# Fitting a nanobody to the strands of a cupin domain

How do you grip a protein surface where greasy and charged side chains sit side by side? This site, on a cupin domain-containing protein from Bacteroidota, consists mostly of β-strands that mix aliphatic and aromatic residues with carboxylates. A binder has to cover the nonpolar parts without leaving polar groups cut off from both water and a partner.

Target sequence: MAYRGKRISNPVNKQTIEFVTTAKESDGRMLEMISTWQPHSPKPVEHYHPSQEEVFTVLEGELSVKVSGRQYTLSKGESIHLDAATVHSMWNNSATPVVANWKVFPARRTEYLLEAGMTMAAEGKLNQKGVPSLLRGLMLARKYRKEFRLHRPPYIIQGIVFFLLSPLALFNERFSKHNS

Starting nanobody (VHH): QVQLQESGGGLVQAGGSLRLSCTTSGFDFSSYAKSWFRQAPGEEREFVGAIWRNTGYTDYADSVKGRFTISRDNAKNTFYLQMNSLKTEDTAVYYCAATPGPIIILSLPESWDYWGQGTQVTVSS

Predicted complex (target, then binder):
Amino acid sequence: MAYRGKRISNPVNKQTIEFVTTAKESDGRMLEMISTWQPHSPKPVEHYHPSQEEVFTVLEGELSVKVSGRQYTLSKGESIHLDAATVHSMWNNSATPVVANWKVFPARRTEYLLEAGMTMAAEGKLNQKGVPSLLRGLMLARKYRKEFRLHRPPYIIQGIVFFLLSPLALFNERFSKHNS
Amino acid sequence: QVQLQESGGGLVQAGGSLRLSCTTSGFDFSSYAKSWFRQAPGEEREFVGAIWRNTGYTDYADSVKGRFTISRDNAKNTFYLQMNSLKTEDTAVYYCAATPGPIIILSLPESWDYWGQGTQVTVSS
């Protein structure tokens, strides 16, 4: 899984992450990464973390952020603190790379979520907005519901959809286990 | 009513130390982020540092990093700025500030909802 110096890449959002301090190294208190966005990365869907805070510090370039509906550009040396449950998204709207330090408090299972998302992106299982198929998306959303939630549709609607489709999701999982 | 009041300012020689206090009332102290800013004559307000509400994570301007430390005492609804190795360029009016959030960019005064009246710090050579 994640280890200090490991790099994972998402070709869909043009993002590379290098792990600096893993959850294990911090006894679950923090996850630290260096995130690089290549020029003109696509604006991802908005999301939030129900129980985790984040700090981004721009080391190079200009990072575009949307926080609680408002857009900002962060330059080298600027930091943004995101409280738990703050809706946001980040991308690189410029012609040069953006490099940022990224800390998450507490770490929880965020490193596994990021690796799963990067693996799916590398395997062509995400659309241009970084969203998997409906069934795969619902299963991941339930698994990582404490680390990550899409802003739209409202979370209770997401839960209703998952409940209504859960027999199909279990059926697909059963076939996957049987054939692997 | 949200209230912040700085104290502890004064005259100090270069190389010396000074501790500022910000006493607060009218809000849940632990649920607000807290910061220090300063303003020299003829200059814009400048970010000094902040302490985050839940983790106690601190962040500092490069000009003061390693010399200044922010701490808090939840029982007294008070947070502090410990200033060591003071320089003449640290001469300014120091303000404390607080916000329930969200904080977008720490260094922008507009990110902070509530402010104290300021306390003068003068560093002589």

All structures and outcomes here are computed predictions, untested by experiment. Numbering is sequential along each chain and follows no antibody scheme.

At the start, the binder's CDR2 meets target Glu53, Val55, Ser79, His81, Asp83 and Phe105, while CDR3 lies against target Tyr72, Leu74 and His81. Every substitution is in the binder, and each mutant is made from and compared with the incumbent, the best design so far.

## 1. Isoleucine in place of Leu106

The binder takes isoleucine in place of Leu106, and its predicted grip stays about as it was. This CDR3 residue still rests on target His81 and now also meets target Ser79, pairing with its backbone. Binder Trp52, however, loses its hydrogen bond to target Glu53, so gains and losses may cancel. The starting design remains the incumbent.

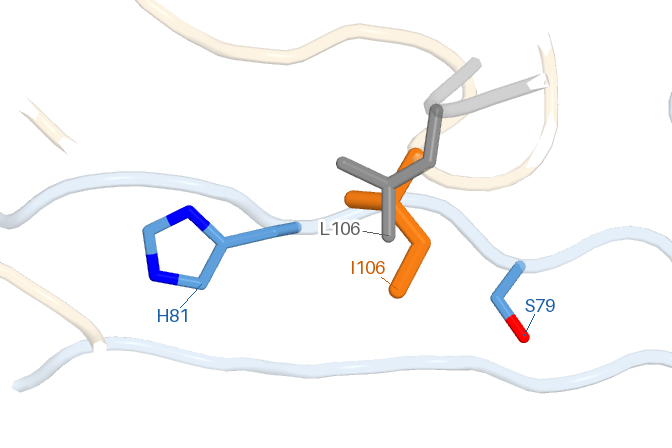
Isoleucine in place of Leu106 beside target Ser79 and His81, with the old side chain gray, the new one orange and target residues blue. Each close-up shows one of several predicted models, with close polar atoms joined by dashes; the discussion ignores those that don't recur across predictions.

## 2. Threonine in place of Pro102

With threonine in place of Pro102 in CDR3, predicted affinity stays put. Proline only grazes target Asp83, whereas threonine settles against it and forms a backbone hydrogen bond. That may be offset by binder Trp52 losing contacts with target Glu53 and Asp83, and binder Leu106 leaving target His81. Proline stays.

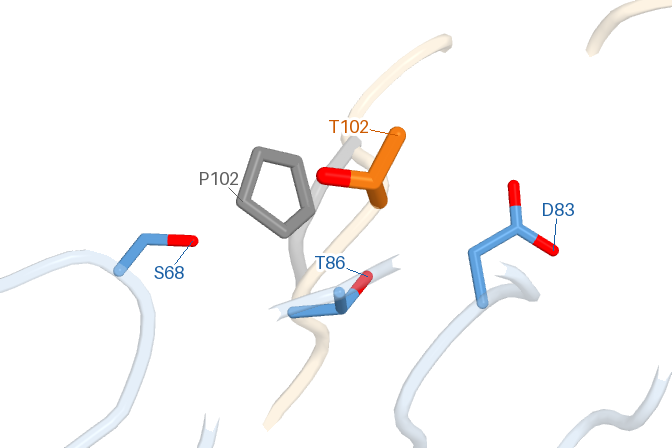
Threonine in place of Pro102, with target Ser68, Asp83 and Thr86.

## 3. Tyrosine in place of Ile104

In the calculation, tyrosine in place of Ile104 appears neutral. The CDR3 isoleucine leans on target Tyr72, while the larger ring only brushes target Ser79, Ile80 and His81. Giving up that contact costs little, which suggests the isoleucine is no essential anchor. The incumbent is unchanged.

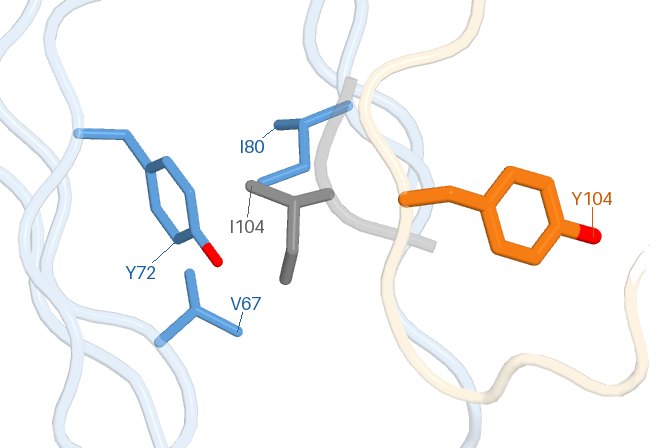
Tyrosine in place of Ile104, with target Val67, Tyr72 and Ile80.

## 4. Aspartate in place of Ser107

The modelled interface with aspartate in place of Ser107 is far less stable. The serine sits in CDR3 at the fringe of target Glu78, so repulsion between carboxylates is a reasonable suspect. The mutant cannot be placed reliably on the target, leaving that an inference, and it is dropped.

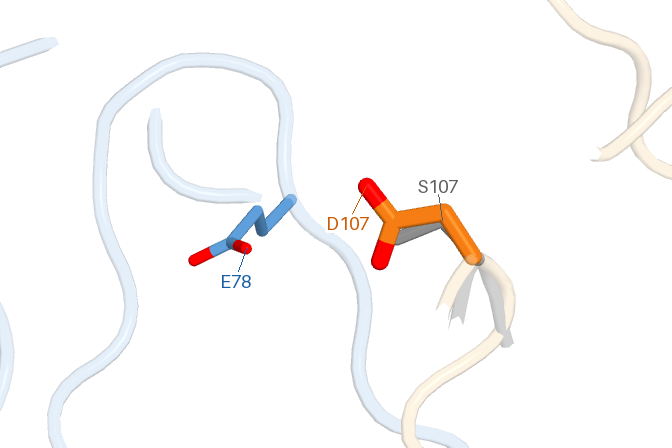
Aspartate in place of Ser107, laid onto the incumbent's pose beside target Glu78.

## 5. Glycine in place of Tyr57 and Ile105

Glycine replaces both Tyr57 and Ile105, and the predicted grip loosens. In the incumbent, the CDR2 tyrosine covers target Val55, His81 and Phe105, and the CDR3 isoleucine meets target Leu74. The mutant has no dependable pose. Lost nonpolar surface and a floppier backbone could both contribute, but neither position can be blamed alone. Both original residues stay.

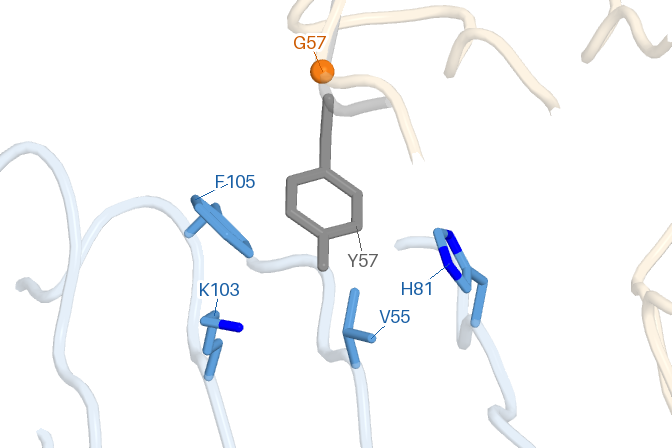
Glycine in place of Tyr57, laid onto the incumbent's pose with target Val55, His81, Lys103 and Phe105.

## 6. Lysine in place of Arg53, aspartate in place of Ile104

Given lysine in place of Arg53 and aspartate in place of Ile104, affinity is expected to fall sharply. The CDR2 arginine forms a salt bridge with target Asp83, and the isoleucine contacts target Tyr72. No trustworthy pose emerges for the pair, which is discarded. A carboxylate near nonpolar surface is a plausible cost, though its effect is not isolated.

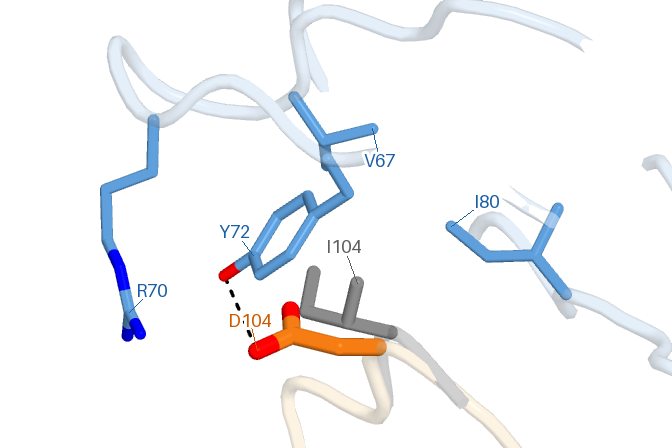
Aspartate in place of Ile104, with target Val67, Arg70, Tyr72 and Ile80.

## 7. Arginine in place of Ile103

As computed, arginine in place of Ile103 appears to leave binding unchanged. The CDR3 isoleucine hardly reaches target Ile80 and His81, while arginine extends to target Val67 and Ser68. The cost of partly burying a charge may cancel the added contact. Arginine is not carried forward.

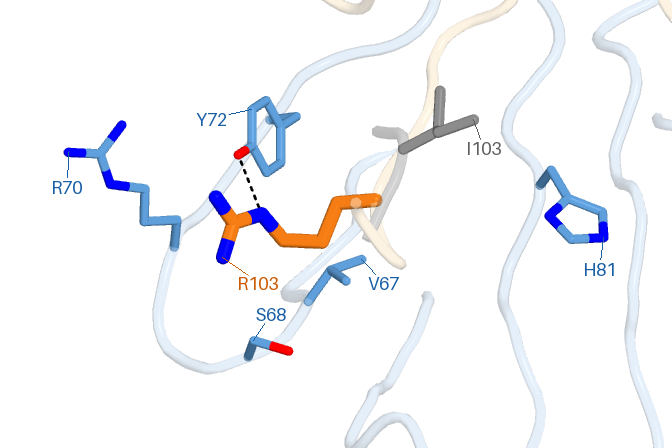
Arginine in place of Ile103, with target Val67, Ser68, Arg70, Tyr72 and His81.

## 8. Threonine in place of Arg53

With threonine in place of Arg53, the modelled interface is about as stable as before. The salt bridge to target Asp83 disappears, and threonine finds no lasting partner. Binder Pro102 gains a backbone hydrogen bond to that same aspartate, which may compensate. The bridge looks dispensable here, although the incumbent keeps it.

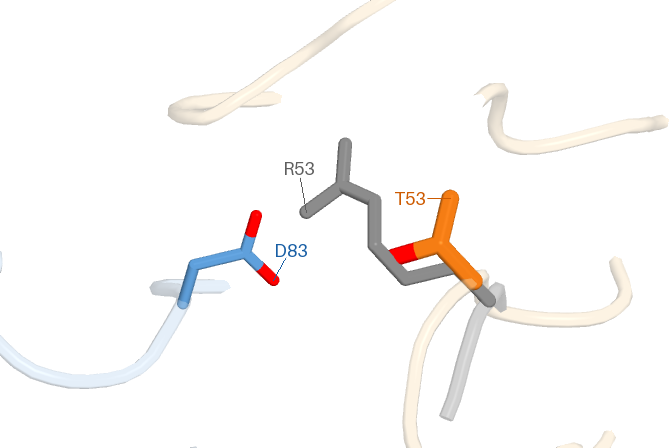
Threonine in place of Arg53, with target Asp83.

## 9. Tryptophan in place of Ile105

The binder receives tryptophan in place of Ile105, and its predicted grip loosens greatly. Isoleucine fits against target Leu74, whereas the mutant has no reliable placement. Both residues are hydrophobic, so the likelier trouble is size or shape: the broad indole may not fit. Isoleucine stays.

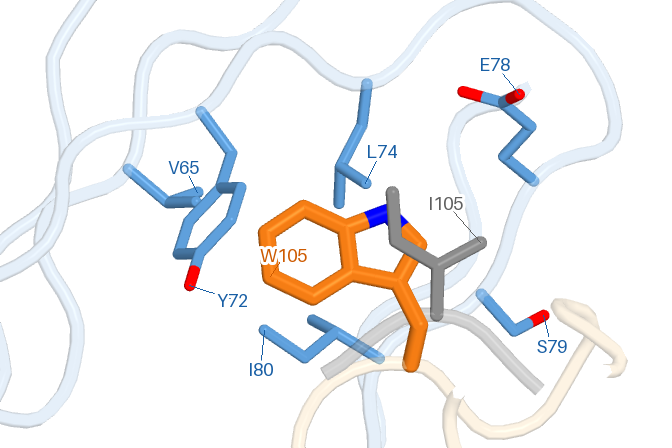
Tryptophan in place of Ile105, with target Val65, Tyr72, Leu74, Glu78, Ser79 and Ile80.

## 10. Phenylalanine in place of Ile103

With phenylalanine in place of Ile103, predicted affinity rises sharply. Where isoleucine skims the surface, the ring nestles among target Val67, Ser68, Tyr72, Ile80 and Leu82. It apparently fills a largely nonpolar hollow, offering reach without arginine's charge.

Its neighbours adjust too. Binder Pro102 gains backbone hydrogen bonds to target Asp83 and Thr86, and binder Ile105 reaches target Ile80, though binder Leu106 leaves target His81. This mutant becomes the incumbent.

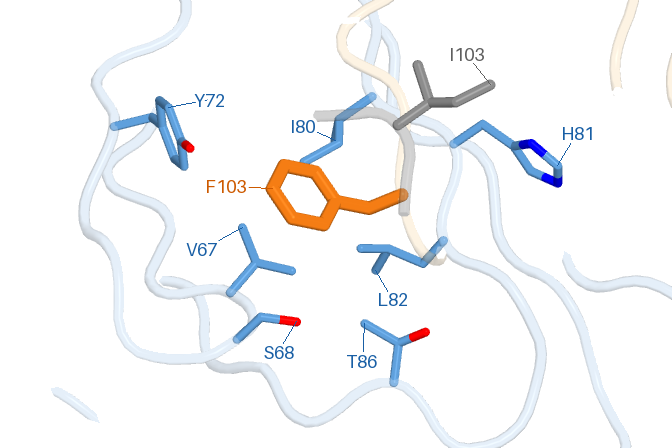
Phenylalanine in place of Ile103, with target Val67, Ser68, Tyr72, Ile80 and Leu82.

## 11. Phenylalanine in place of Ser107

According to the prediction, phenylalanine in place of Ser107 compromises binding. The ring lies against target Gly77 and Glu78, the latter only just within serine's reach. The extra contact may shield a carboxylate from water without offering a hydrogen bond in return. Serine stays.

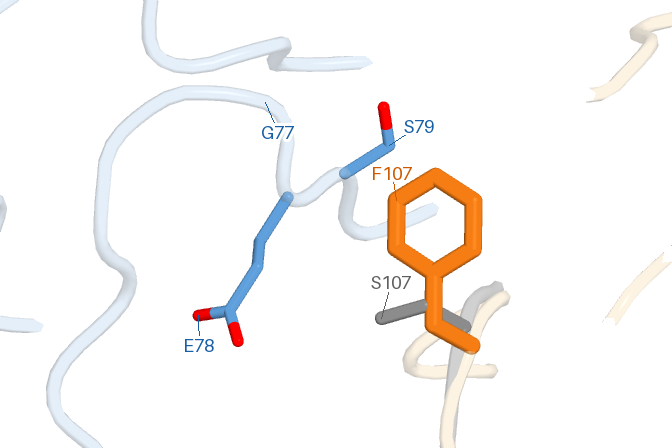
Phenylalanine in place of Ser107, with target Gly77, Glu78 and Ser79.

## 12. Tyrosine in place of Pro102, isoleucine in place of Phe103

After tyrosine replaces Pro102 and isoleucine replaces Phe103, the computed interface is far less stable. The binder shifts: residue 102 bonds to the backbone of target His81 instead of Asp83, and residue 103 moves to target Tyr72 and Leu74. CDR2 loses its salt bridge to target Asp83 and a hydrogen bond to target Glu53. Removing the ring probably explains much of this, though tyrosine may add to it. Neither is kept.

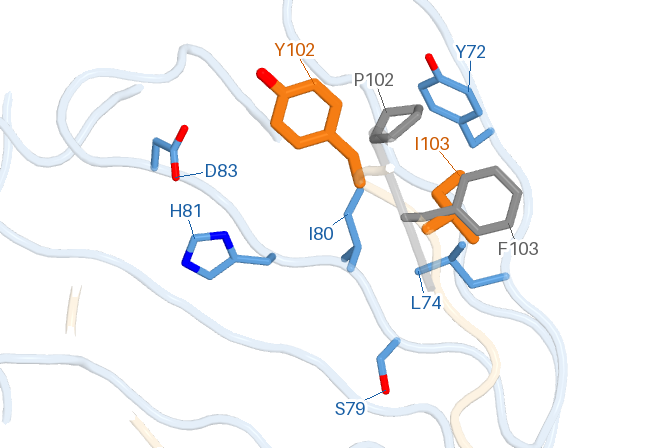
Tyrosine in place of Pro102 and isoleucine in place of Phe103, with the old binder laid onto the new pose near target Tyr72, Leu74, His81 and Asp83.

## 13. Arginine in place of Leu108

Arginine goes in place of Leu108, and the predicted grip tightens greatly. This CDR3 leucine has no persistent target contact. Arginine forms a salt bridge with target Glu78 and a hydrogen bond to the backbone of target Thr73, a combination that suits its long reach and branched, positively charged tip. It joins Phe103 in the new incumbent.

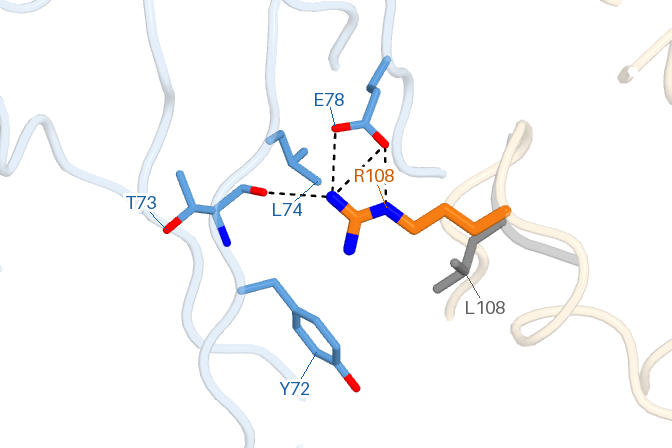
Arginine in place of Leu108, with target Tyr72, Thr73, Leu74 and Glu78.

## 14. Serine in place of Asn54, tyrosine in place of Phe103

Given serine in place of Asn54 and tyrosine in place of Phe103, affinity is expected to hold steady. Serine preserves the CDR2 hydrogen bond to target Glu53. Tyrosine occupies much the same hollow as phenylalanine, losing target Ile80 but hydrogen bonding to target Tyr72. Each seems to do its predecessor's job, and the incumbent stands.

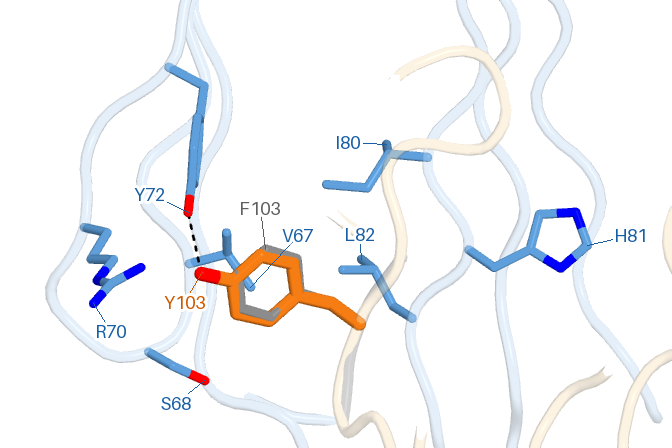
Tyrosine in place of Phe103, with target Val67, Ser68, Tyr72, Ile80 and Leu82.

## 15. Phenylalanine in place of Trp52, serine in place of Pro100

In the calculation, phenylalanine in place of Trp52 with serine in place of Pro100 appears to boost binding. The smaller CDR2 ring stays against target His81 but gives up a hydrogen bond to it, and CDR3 residue 100 has no steady contact in either form. Elsewhere, binder Ser107 gains a hydrogen bond to target Glu78, while binder Phe103 loses target Ile80. These contacts do not clearly explain the gain, and neither substitution can claim it alone. Both enter the incumbent.

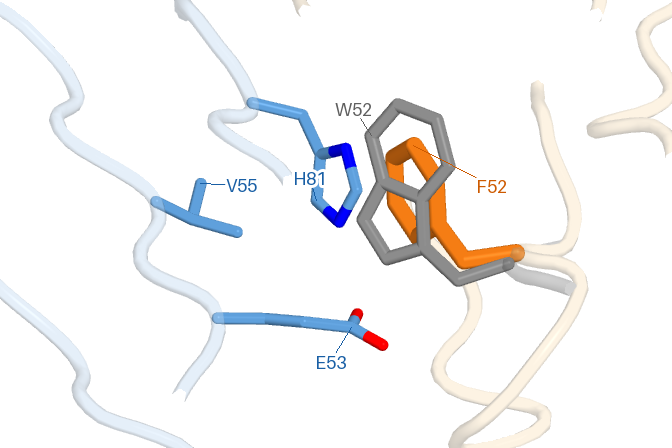
Phenylalanine in place of Trp52, with target Glu53, Val55 and His81.

## 16. Valine in place of Thr55, lysine in place of Arg108

The modelled interface with valine in place of Thr55 and lysine in place of Arg108 is less stable. In CDR2, valine touches target Phe105 as threonine does. Lysine keeps the positive charge but scarcely reaches target Glu78 and misses the Thr73 backbone, and binder Ser107 also loses its bond to that glutamate. This points toward lysine without proving it responsible. The pair is dropped.

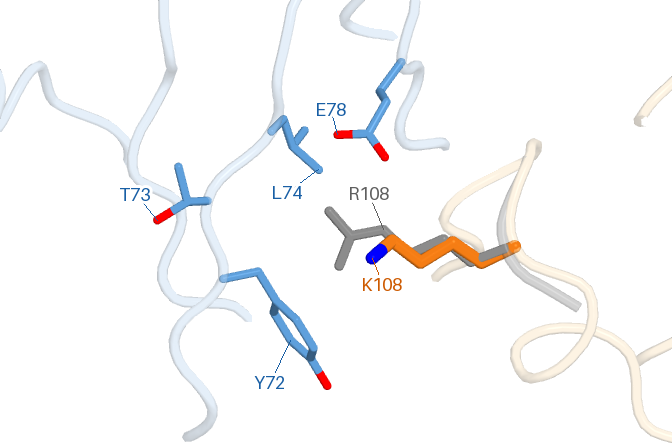
Lysine in place of Arg108, with target Tyr72, Thr73, Leu74 and Glu78.

## 17. Tyrosine in place of Gly101 and Arg108

The binder takes tyrosine in place of both Gly101 and Arg108, and its predicted grip loosens. CDR3 residue 101 remains at the margin of target Asp83. Tyr108 rests against target Glu78 without arginine's salt bridge or backbone bond, a likely cost, though the two effects are not separated. Binder Phe103 also loses target Leu82, and binder Ser107 its hydrogen bond. The incumbent stands.

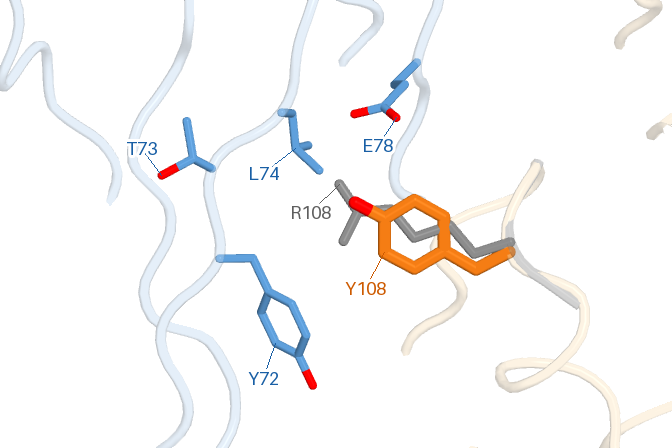
Tyrosine in place of Arg108, with target Tyr72, Thr73, Leu74 and Glu78.

## 18. Histidine in place of Pro102, leucine in place of Phe103

With histidine in place of Pro102 and leucine in place of Phe103, predicted affinity decreases. Histidine engages target Asp83 more closely but lets go of Thr86. Leucine stays in the hollow, trading target Ser68 for Ile80, and binder Ser107 loses its bond to target Glu78. Leucine may fill the space less well than a ring, or the loop may miss proline's rigidity. Neither substitution is kept.

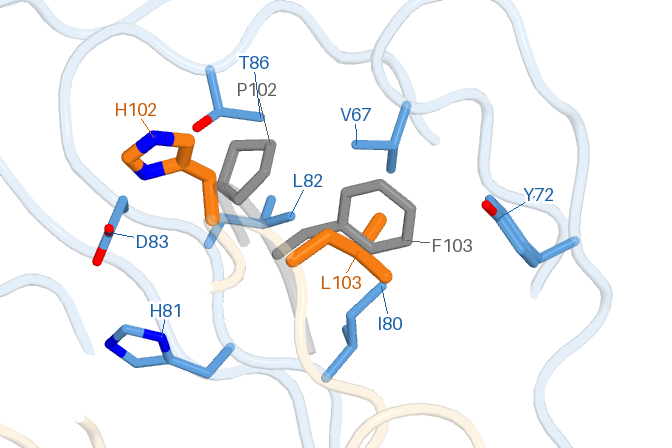
Histidine in place of Pro102 and leucine in place of Phe103, with target Val67, Tyr72, Ile80, Leu82, Asp83 and Thr86.

## The best design and what the target wants

Mutant 15 is the best overall. It carries Phe52, Ser100, Phe103 and Arg108, has a confidently modelled interface, and is predicted to bind far better than the start.

Final sequence: QVQLQESGGGLVQAGGSLRLSCTTSGFDFSSYAKSWFRQAPGEEREFVGAIFRNTGYTDYADSVKGRFTISRDNAKNTFYLQMNSLKTEDTAVYYCAATSGPFIILSRPESWDYWGQGTQVTVSS

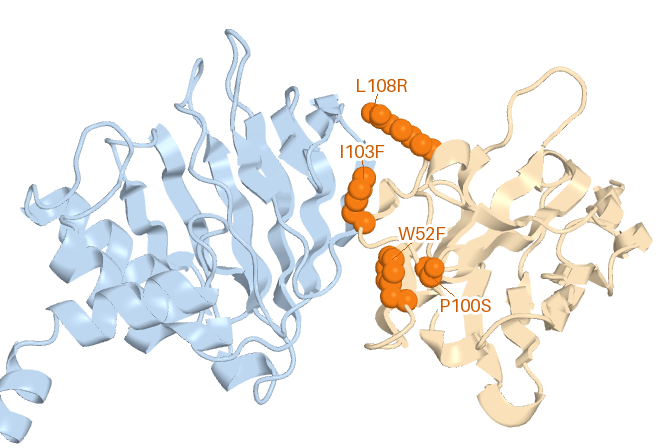
The whole final complex, with the target pale blue, the binder pale orange and side chains that differ from the start as orange spheres.

The predictions favor a CDR3 that runs along the target like an extra strand, with binder residues 102, 104 and 106 bonding to the backbone of target Asp83, His81 and Ser79. The clearest side-chain preferences are an aromatic ring at binder 103, in the hollow around target Val67, Tyr72 and Leu82, and arginine at binder 108, facing target Glu78 and Thr73. Between them, the models favor a moderate aliphatic residue at 105 and a small, neutral hydrogen bond donor at 107.

In CDR2, the favored design sets Phe52 against target His81, Tyr57 over target Val55, Lys103 and Phe105, and a donor at 54 beside target Glu53. These preferences are less certain, since those positions change only in double mutants.

The predictions argue against tryptophan at binder 105 and against aspartate or phenylalanine at 107. More tentatively, they disfavor aspartate at 104, lysine or tyrosine at 108, replacing Pro102 and Phe103 together, and stripping both 57 and 105 to glycine.